# Shaping a nanobody against a bacterial pterin dehydratase

The target is 4a-hydroxytetrahydrobiopterin dehydratase from Gammaproteobacteria, a member of an enzyme family that helps recycle pterin cofactors.

Target sequence: MDLRTLHCRHRGSDERLDADEARELLAYLDPRWSLTDDAPAITAQITLANFSELMLFLQALAWISHTEDHHPEVCYTYRDCTITYSTHSAGGLTRNDFICAVRVDDLLRQYRETRPSDPA

The site spans a loop running from Leu29 to Leu35 and the helix before it, neighbouring strands carrying Gln45 to Thr47 and Asp80 to Thr82, and a helix bearing Leu108 and Arg112.

The binder is a 125-residue nanobody, numbered sequentially along its chain rather than by an antibody scheme.

Starting design: QVQLVESGGGVVQTGDSLMLSCTVSGHTLSNYVVGWFRQTPRKQREFVAAINWQNGGAIYGNSVKGRFTVSRDNAKNMVYLRMNSLKPEDTAVYFCAVARPYAYYLEDEDSYAYWGQGTQVTVSS

In silico complex, binder last:
């Protein structure tokens, strides 16, 4: 299975992943993604270099959310950000959450590779 | 305060296997990441592997992929690095480290806040 070739679509409770399926799909993601303790969701915590870079990242994240029509919960303070995916219409995790998470991984990897040199 | 202690280093022959251990104490978070790095006398620290404590998800540096395996034992607060098919190029001081909260790029040494003292691995030709 290649999550990068898949796209999000509306999913209901009949497509909710069980714990084993969710763990299997986590193996395709960067190891910073974890299952949340209380709710069936996946979450990653990131720090960018400064507030401006976080805002640029959030704009790109918004574009992923728009094109896939699947949206994360995002919390941030200064340059720290927590991204959480869950599928409310399914009452838990679906493939949508992982399809979007892998795109976030790719965005962050690309961002690292193309970052300007640190300012003096 | 987080403390890390590596053990299991030593002198081995090319082609041998060796397992390093890292004991992590003083950490209370259930979903932290432990990384392994190595340093040769002539070069900067090189990323070896990292593992998510919660789910066992792992990534590997390109030079060790397929030969090294990282694992954890939650009950013993230990992380292991099993090194197979060792080469002279693997000779280094090996460090384990705990990643900062919110550090995403696990290959970068700057993502890690707490470091062990290191254990020497020497692979003879």
């Amino acid at each position: 299975m290649d999550l990068r070739t898949l796209h999000c679509r509306h999913r209901g409770s009949d497509e909710r992943l069980d714990a084993d399926e969710a763990r299997e799909l986590l193996a395709y993601l960067d190891p910073r993604w974890s299952l949340t303790d209380d709710a069936p969701a996946i979450t990653a915590q990131i720090t960018l270099a400064n507030f401006s870079e976080l805002m640029l990242f959030l704009q790109a994240l918004a574009w992923i959310s728009h094109t896939e029509d699947h949206h994360p919960e995002v919390c941030y303070t200064y340059r720290d950000c927590t991204i959480t995916y869950s599928t409310h219409s399914a009452g838990g995790l679906t493939r949508n959450d992982f399809i979007c998470a892998v795109r976030v991984d790719d965005l962050l990897r690309q961002y690292r590779e193309t970052r300007p040199s640190d300012p003096a | 305060q987080v403390q890390l202690v590596e053990s299991g280093g030593g002198v081995v022959q090319t082609g041998d296997s060796l397992m390093l251990s890292c004991t992590v104490s003083g950490h209370t978070l259930s979903n932290y990441v432990v990384g392994w790095f190595r340093q040769t006398p002539r070069k900067q620290r090189e990323f070896v592997a990292a593992i998510n404590w919660q789910n066992g998800g792992a990534i590997y540096g390109n030079s060790v992929k397929g030969r090294f395996t990282v694992s954890r034992d939650n009950a013993k607060n230990m992380v292991y690095l099993r090194m197979n098919s060792l080469k002279p190029e693997d000779t280094a001081v090996y460090f384990c480290a705990v990643a900062r909260p919110y550090a995403y790029y696990l290959e970068d040494e700057d993502s890690y806040a707490y470091w062990g003292q290191g254990t020497q691995v020497t692979v003879s030709s």

Its CDR2 lies against the target loop, while CDR3 reaches the loop, the strands and the Arg112 helix. Each variant makes one replacement in the incumbent, the best design so far, and is compared with it. All structures and binding changes here are computed predictions, with no measurement to confirm them.

1. Gly57Val adds a side chain in CDR2, where the glycine only grazes target Pro31. The variant is predicted to bind better, and it becomes the incumbent. Val57 rests against Leu26, Ala27 and Pro31 of the target, although binder Tyr102 slips off target Thr47. The likely gain comes from covering a nonpolar patch that glycine leaves open.

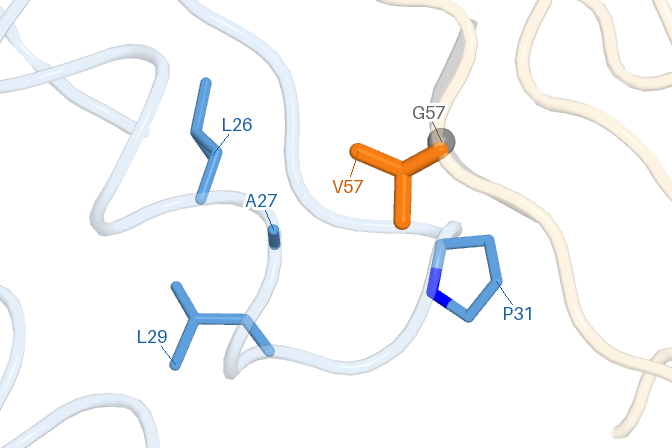
Gly57Val beside target Leu26, Ala27 and Pro31, with the old side chain gray, the new one orange and target residues blue. Only one of the repeated predictions is pictured each time, with dashes for its possible hydrogen bonds; a bond that most other predictions lack is treated as absent in the text.

2. Tyr104Leu changes a CDR3 residue that touches target Asp30, Arg32, Ile46, Asp105 and Leu108 and hydrogen-bonds to Asp105. The model says the interface is greatly strengthened, and the replacement is kept. Leu104 sits against target Ile46 and Leu108, and its backbone hydrogen-bonds to Arg32. Elsewhere, binder Val33 and Arg100 let go of Arg32, while Tyr102 regains packing on Thr47 but loses a hydrogen bond to it. Leucine seems to fit this hydrophobic spot well enough to outweigh the lost bond to Asp105.

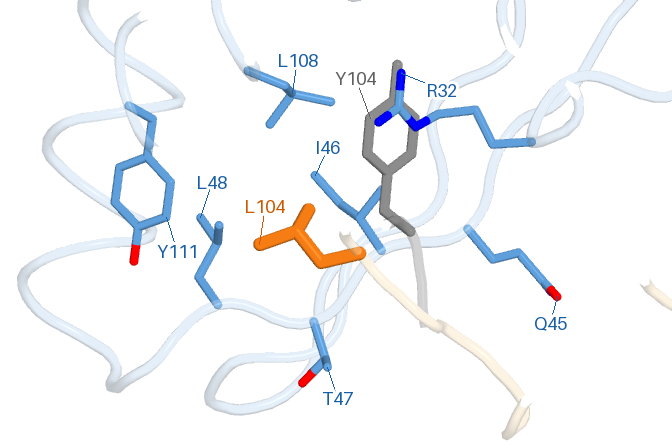
Tyr104Leu with target Arg32, Ile46, Leu108 and Tyr111.

3. Tyr105Leu alters the next CDR3 residue, which lies on target Leu108 and Arg112 and hydrogen-bonds to their backbones. The predicted outcome is a far more stable complex, making this the incumbent. Leu105 touches only Arg112, but its neighbours rearrange. Binder Tyr102 leaves Thr47 and hydrogen-bonds to target Gln45 and Thr82, Ala103 takes over the backbone pairing with Thr47, and Leu104 comes off Ile46. The smaller side chain may let CDR3 settle more favorably along the strands.

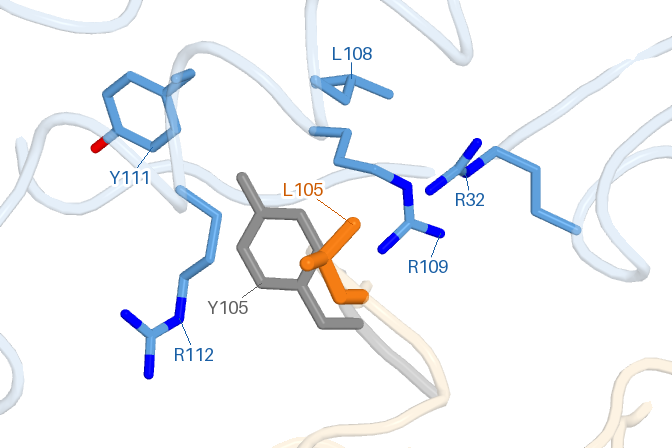
Tyr105Leu with target Leu108, Arg109, Tyr111 and Arg112.

4. Val57Phe enlarges the CDR2 side chain that covers target Leu26, Ala27 and Pro31. The binder's predicted grip is sharply loosened, so valine stays. The model cannot place this variant reliably, leaving no new contacts to inspect. Since valine beats both glycine and phenylalanine, the patch probably has room for only a small nonpolar group.

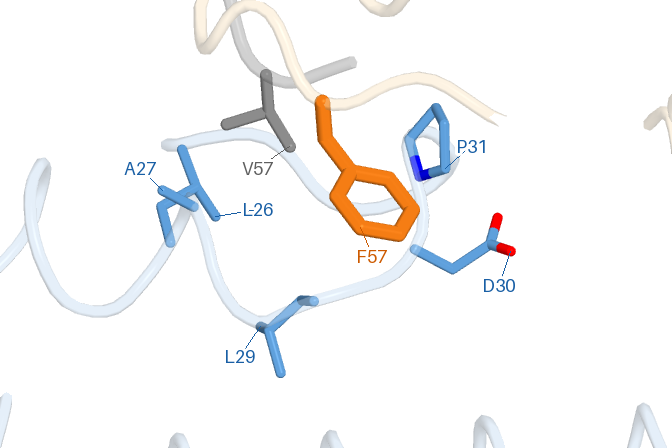
Val57Phe with target Leu26, Ala27 and Pro31.

5. Ile59Trp puts a large ring system in place of a CDR2 isoleucine resting on target Pro31. Binding is expected to be much reduced, and the replacement is dropped. Trp59 still touches Pro31, but binder Val57 no longer does. The bulky indole may disturb how CDR2 closes around the proline, though that small contact change hardly explains so large a loss.

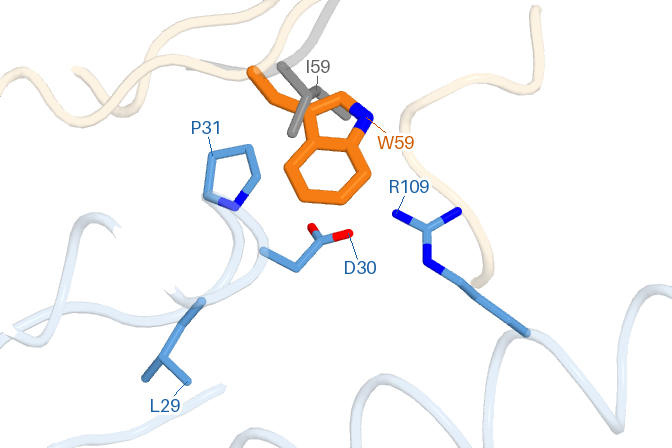
Ile59Trp with target Leu29, Asp30 and Pro31.

6. Leu106Gln makes a CDR3 residue polar where it lies against target Pro31 and Arg32. Predicted affinity falls steeply, and the incumbent stands. No dependable pose emerges. Glutamine is close to leucine in size, but its amide is costly to bury without partners, and the proline ring and arginine stem probably suit a hydrocarbon better.

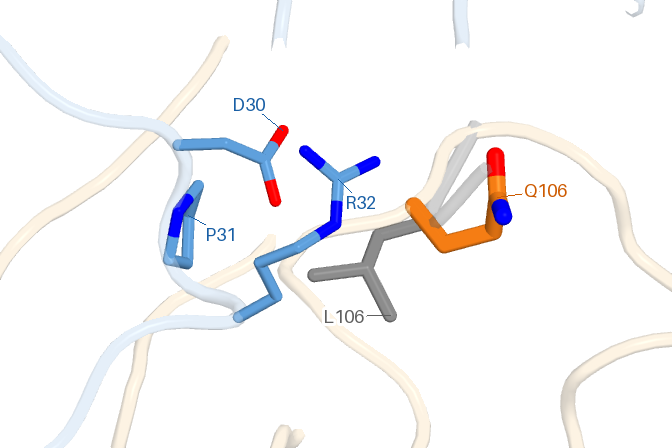
Leu106Gln, laid onto the earlier design's pose, with target Asp30, Pro31 and Arg32.

7. Leu104Ile swaps isomers at a CDR3 position that, in the incumbent, touches target Leu108, Tyr111 and Arg112 and bonds to Arg32 through its backbone. The variant is predicted to bind far worse and is set aside. Its placement on the target is uncertain. Isoleucine is similarly hydrophobic but branches next to the backbone, which suggests that shape or backbone preference matters here.

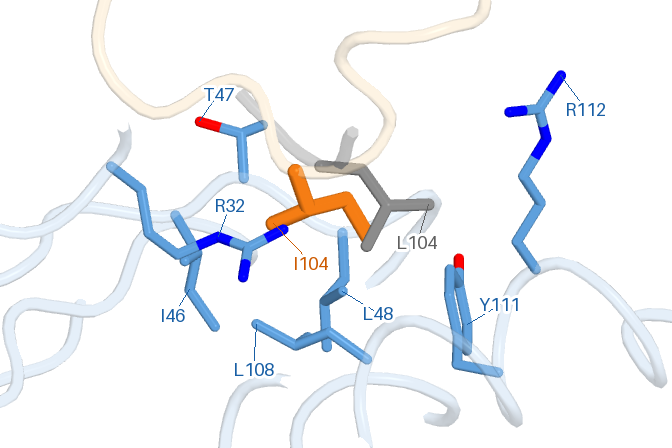
Leu104Ile with target Arg32, Leu108, Tyr111 and Arg112.

8. Tyr102His shrinks the CDR3 ring that lies across target Gln45, Ile46, Asp80 and Cys81 and hydrogen-bonds to Gln45 and Thr82. According to the model, the interface is severely weakened, so tyrosine remains. The variant has no trustworthy binding geometry. Histidine is shorter and more polar, and probably cannot both cover the strands and reach the same partners.

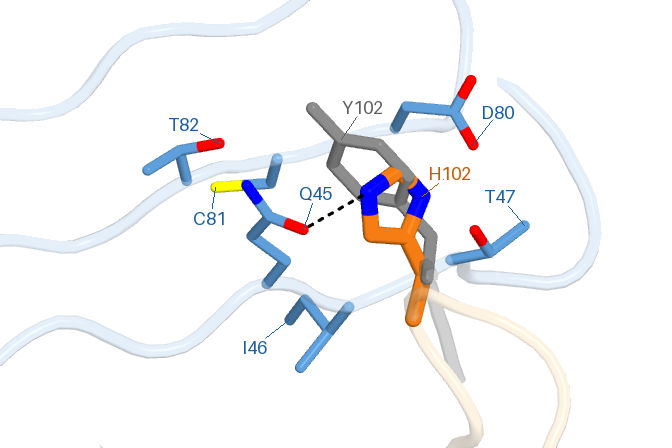
Tyr102His with target Gln45, Ile46, Asp80, Cys81 and Thr82.

9. Ala103Phe adds a ring to a CDR3 residue whose backbone pairs with target Gln45 and Thr47. The computed stability of the complex is essentially unchanged, and the incumbent keeps its alanine. Phe103 retains the Thr47 pairing, loses the one with Gln45 and leans on target Arg32, while binder Leu106 loses touch with that arginine. The ring appears to trade one contact for another.

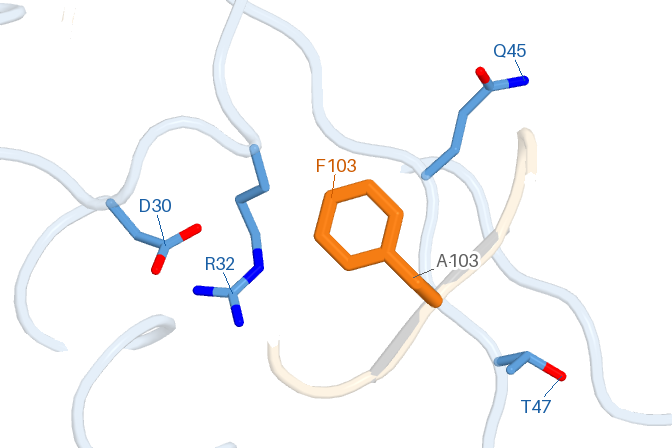
Ala103Phe with target Arg32, Gln45 and Thr47.

10. Ala58Ser adds a hydroxyl to a CDR2 residue that just brushes target Pro31. The modelled grip stays about as it was, and the replacement is not carried forward. Ser58 is equally marginal to the interface, so the hydroxyl likely has little to gain or disturb.

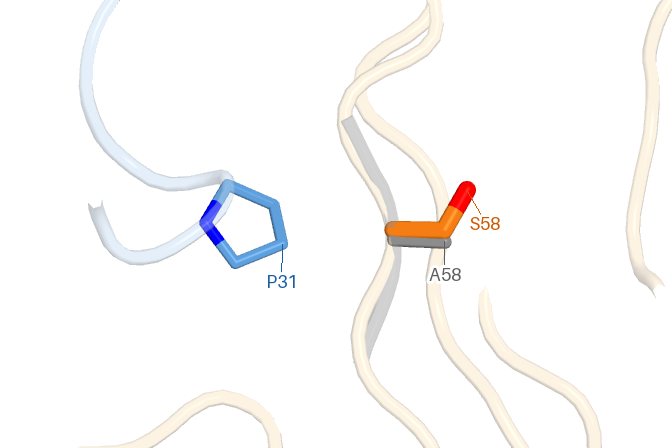
Ala58Ser near target Pro31.

11. Leu104Ser puts a small polar residue at the CDR3 position facing target Leu108, Tyr111 and Arg112. Binding is expected to be greatly reduced, and leucine is retained. The model finds no convincing arrangement for the complex. Serine would leave the hydrophobic surface largely uncovered. Taken with tyrosine and isoleucine, it points to a need for leucine's size and shape as well as its nonpolar character.

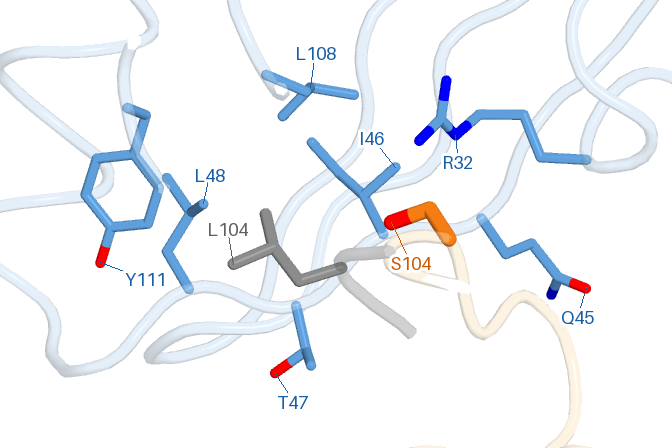
Leu104Ser, laid onto the earlier design's pose, with target Arg32, Ile46, Leu108 and Tyr111.

12. Tyr102Arg brings a positive charge to the CDR3 residue that packs on the target strands, including Asp80, and bonds to Gln45 and Thr82. Computed affinity drops a long way, leaving the incumbent in place. There is no reliable pose, and so no evidence of a salt bridge to Asp80. Like histidine, arginine can form hydrogen bonds, but neither seems to reproduce tyrosine's broad ring tipped with a hydroxyl.

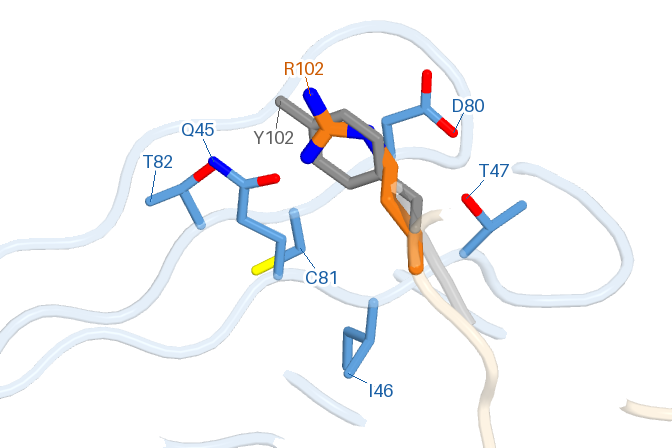
Tyr102Arg with target Gln45, Asp80, Cys81 and Thr82.

13. Leu105Phe returns an aromatic ring to the CDR3 position that touches target Arg112. This variant is predicted to bind worse and is not kept. Phe105 reaches more of the target helix, contacting Leu108, Tyr111 and Arg112. However, binder Tyr102 loses its bonds to Gln45 and Thr82 and takes the Thr47 pairing back from Ala103, much as when position 105 was tyrosine. Either ring seems to hold CDR3 in a less favorable arrangement, despite the extra local contact.

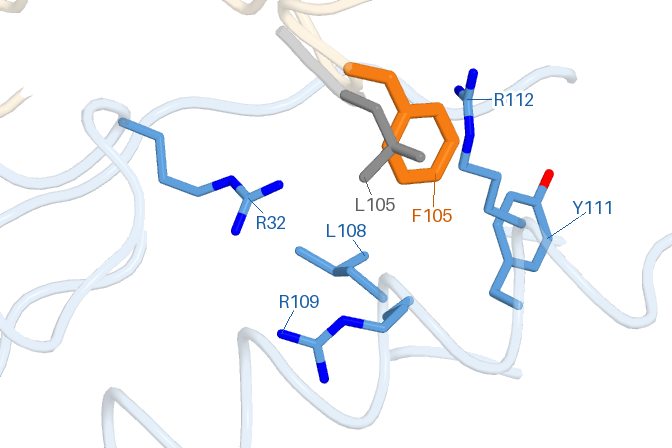
Leu105Phe with target Leu108, Tyr111 and Arg112.

14. Leu106Phe tries an aromatic side chain where the CDR3 leucine meets target Pro31 and Arg32. The model says the interface is much weaker, and leucine stays. Phe106 keeps both partners, but binder Val57 loses target Ala27, Tyr102 loses its bond to Thr82, and the Thr47 pairing shifts from Ala103 to Tyr102. The extra bulk may displace both CDRs. With the glutamine result, this suggests that size and polarity are each constrained.

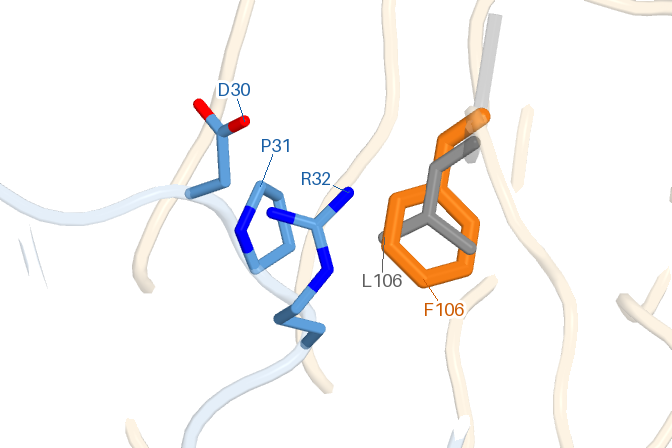
Leu106Phe with target Asp30, Pro31 and Arg32.

15. Gln54Gly removes a CDR2 side chain that lies along target Ser34 and Leu35, where the residue also hydrogen-bonds to the Leu35 backbone. The complex is predicted to be strongly destabilized, so the replacement is discarded. The variant cannot be positioned with confidence. Glycine gives up the packing and may also make this turn more flexible.

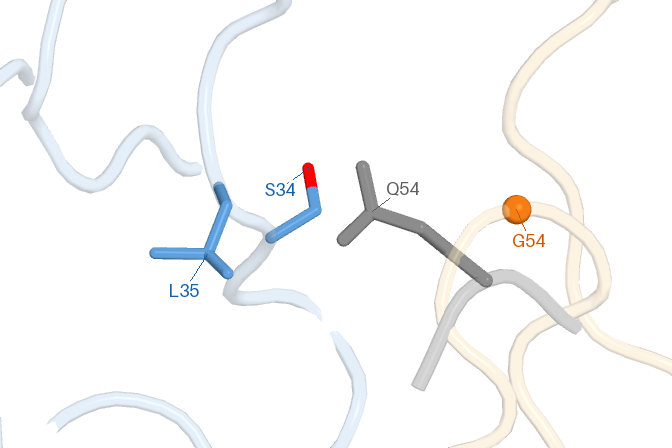
Gln54Gly with target Ser34 and Leu35.

16. Asn52Val changes a CDR2 residue that touches target Pro31 and hydrogen-bonds to Ser34 and to the backbones of Pro31 and Trp33. The expected grip is far looser, and asparagine remains. No well-defined pose is found. Valine has a similar size but no side-chain donor or acceptor, so it would probably cover polar groups on the loop without satisfying them.

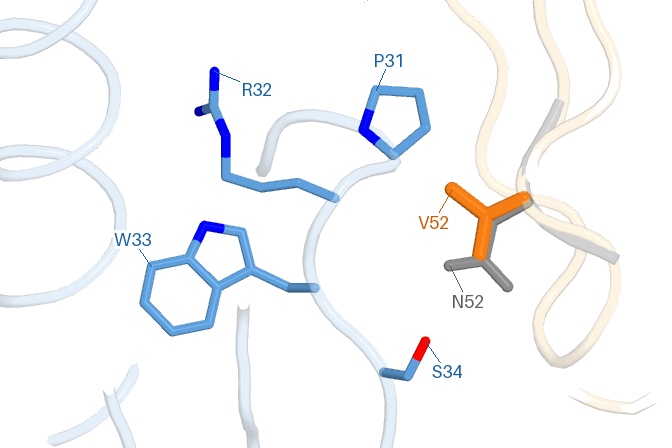
Asn52Val, laid onto the earlier design's pose, with target Pro31, Trp33 and Ser34.

17. Asn55Leu puts a hydrophobic residue where the CDR2 asparagine touches target Leu26 and hydrogen-bonds to the Trp33 backbone. Predicted binding is far weaker, and the incumbent is unchanged. The modelled placement is too doubtful to read contacts from. Leucine might seem a natural partner for Leu26, but the amide's bond to the loop likely matters more.

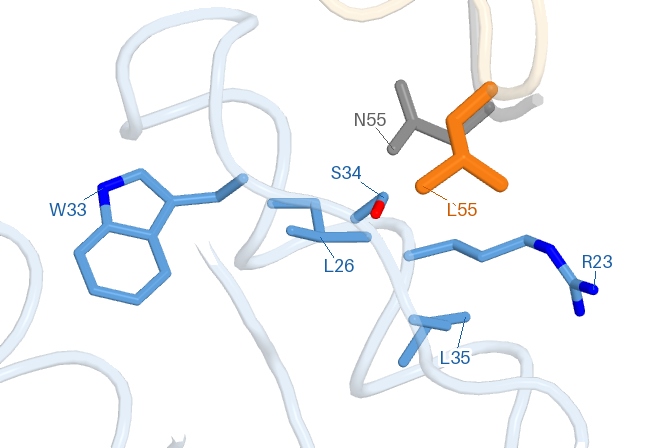
Asn55Leu with target Leu26, Trp33 and Ser34.

The best design overall carries Gly57Val, Tyr104Leu and Tyr105Leu. It is predicted to bind far better than the starting design, with a confidently modelled interface.

Final design: QVQLVESGGGVVQTGDSLMLSCTVSGHTLSNYVVGWFRQTPRKQREFVAAINWQNGVAIYGNSVKGRFTVSRDNAKNMVYLRMNSLKPEDTAVYFCAVARPYALLLEDEDSYAYWGQGTQVTVSS

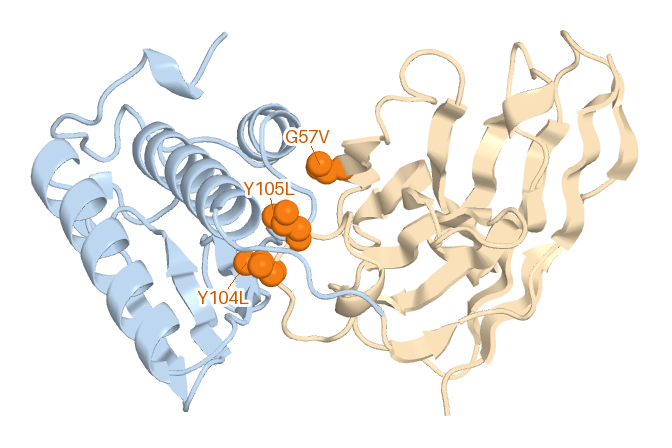
The whole final complex, with the target pale blue, the binder pale orange and the side chains that differ from the start as orange spheres.

At the target loop, the predictions favor polar side chains that meet the backbone: binder Asn52, Gln54 and Asn55, along Pro31 to Leu35. Around target Pro31 they favor aliphatic residues of modest size, namely binder Val57, Ile59 and Leu106.

On the strands, the favored residue is binder Tyr102, combining ring packing with hydrogen bonds to target Gln45 and Thr82. Binder position 103 pairs through its backbone and accepts alanine or phenylalanine, while peripheral position 58 accepts alanine or serine. Against the helix, leucine is preferred at both 104 and 105. Binder Glu107 and Asp108 form salt bridges with target Arg109 and Arg112, though Glu107 also sits near the like charge of target Asp30, and neither was varied.

The predictions argue against aromatic bulk at binder positions 57, 59 and 104 to 106, isoleucine or serine at 104, glutamine at 106, histidine or arginine at 102, and removal of the CDR2 amides. In these models, the target rewards side chains that fit closely and leave their neighbours' hydrogen bonds well placed.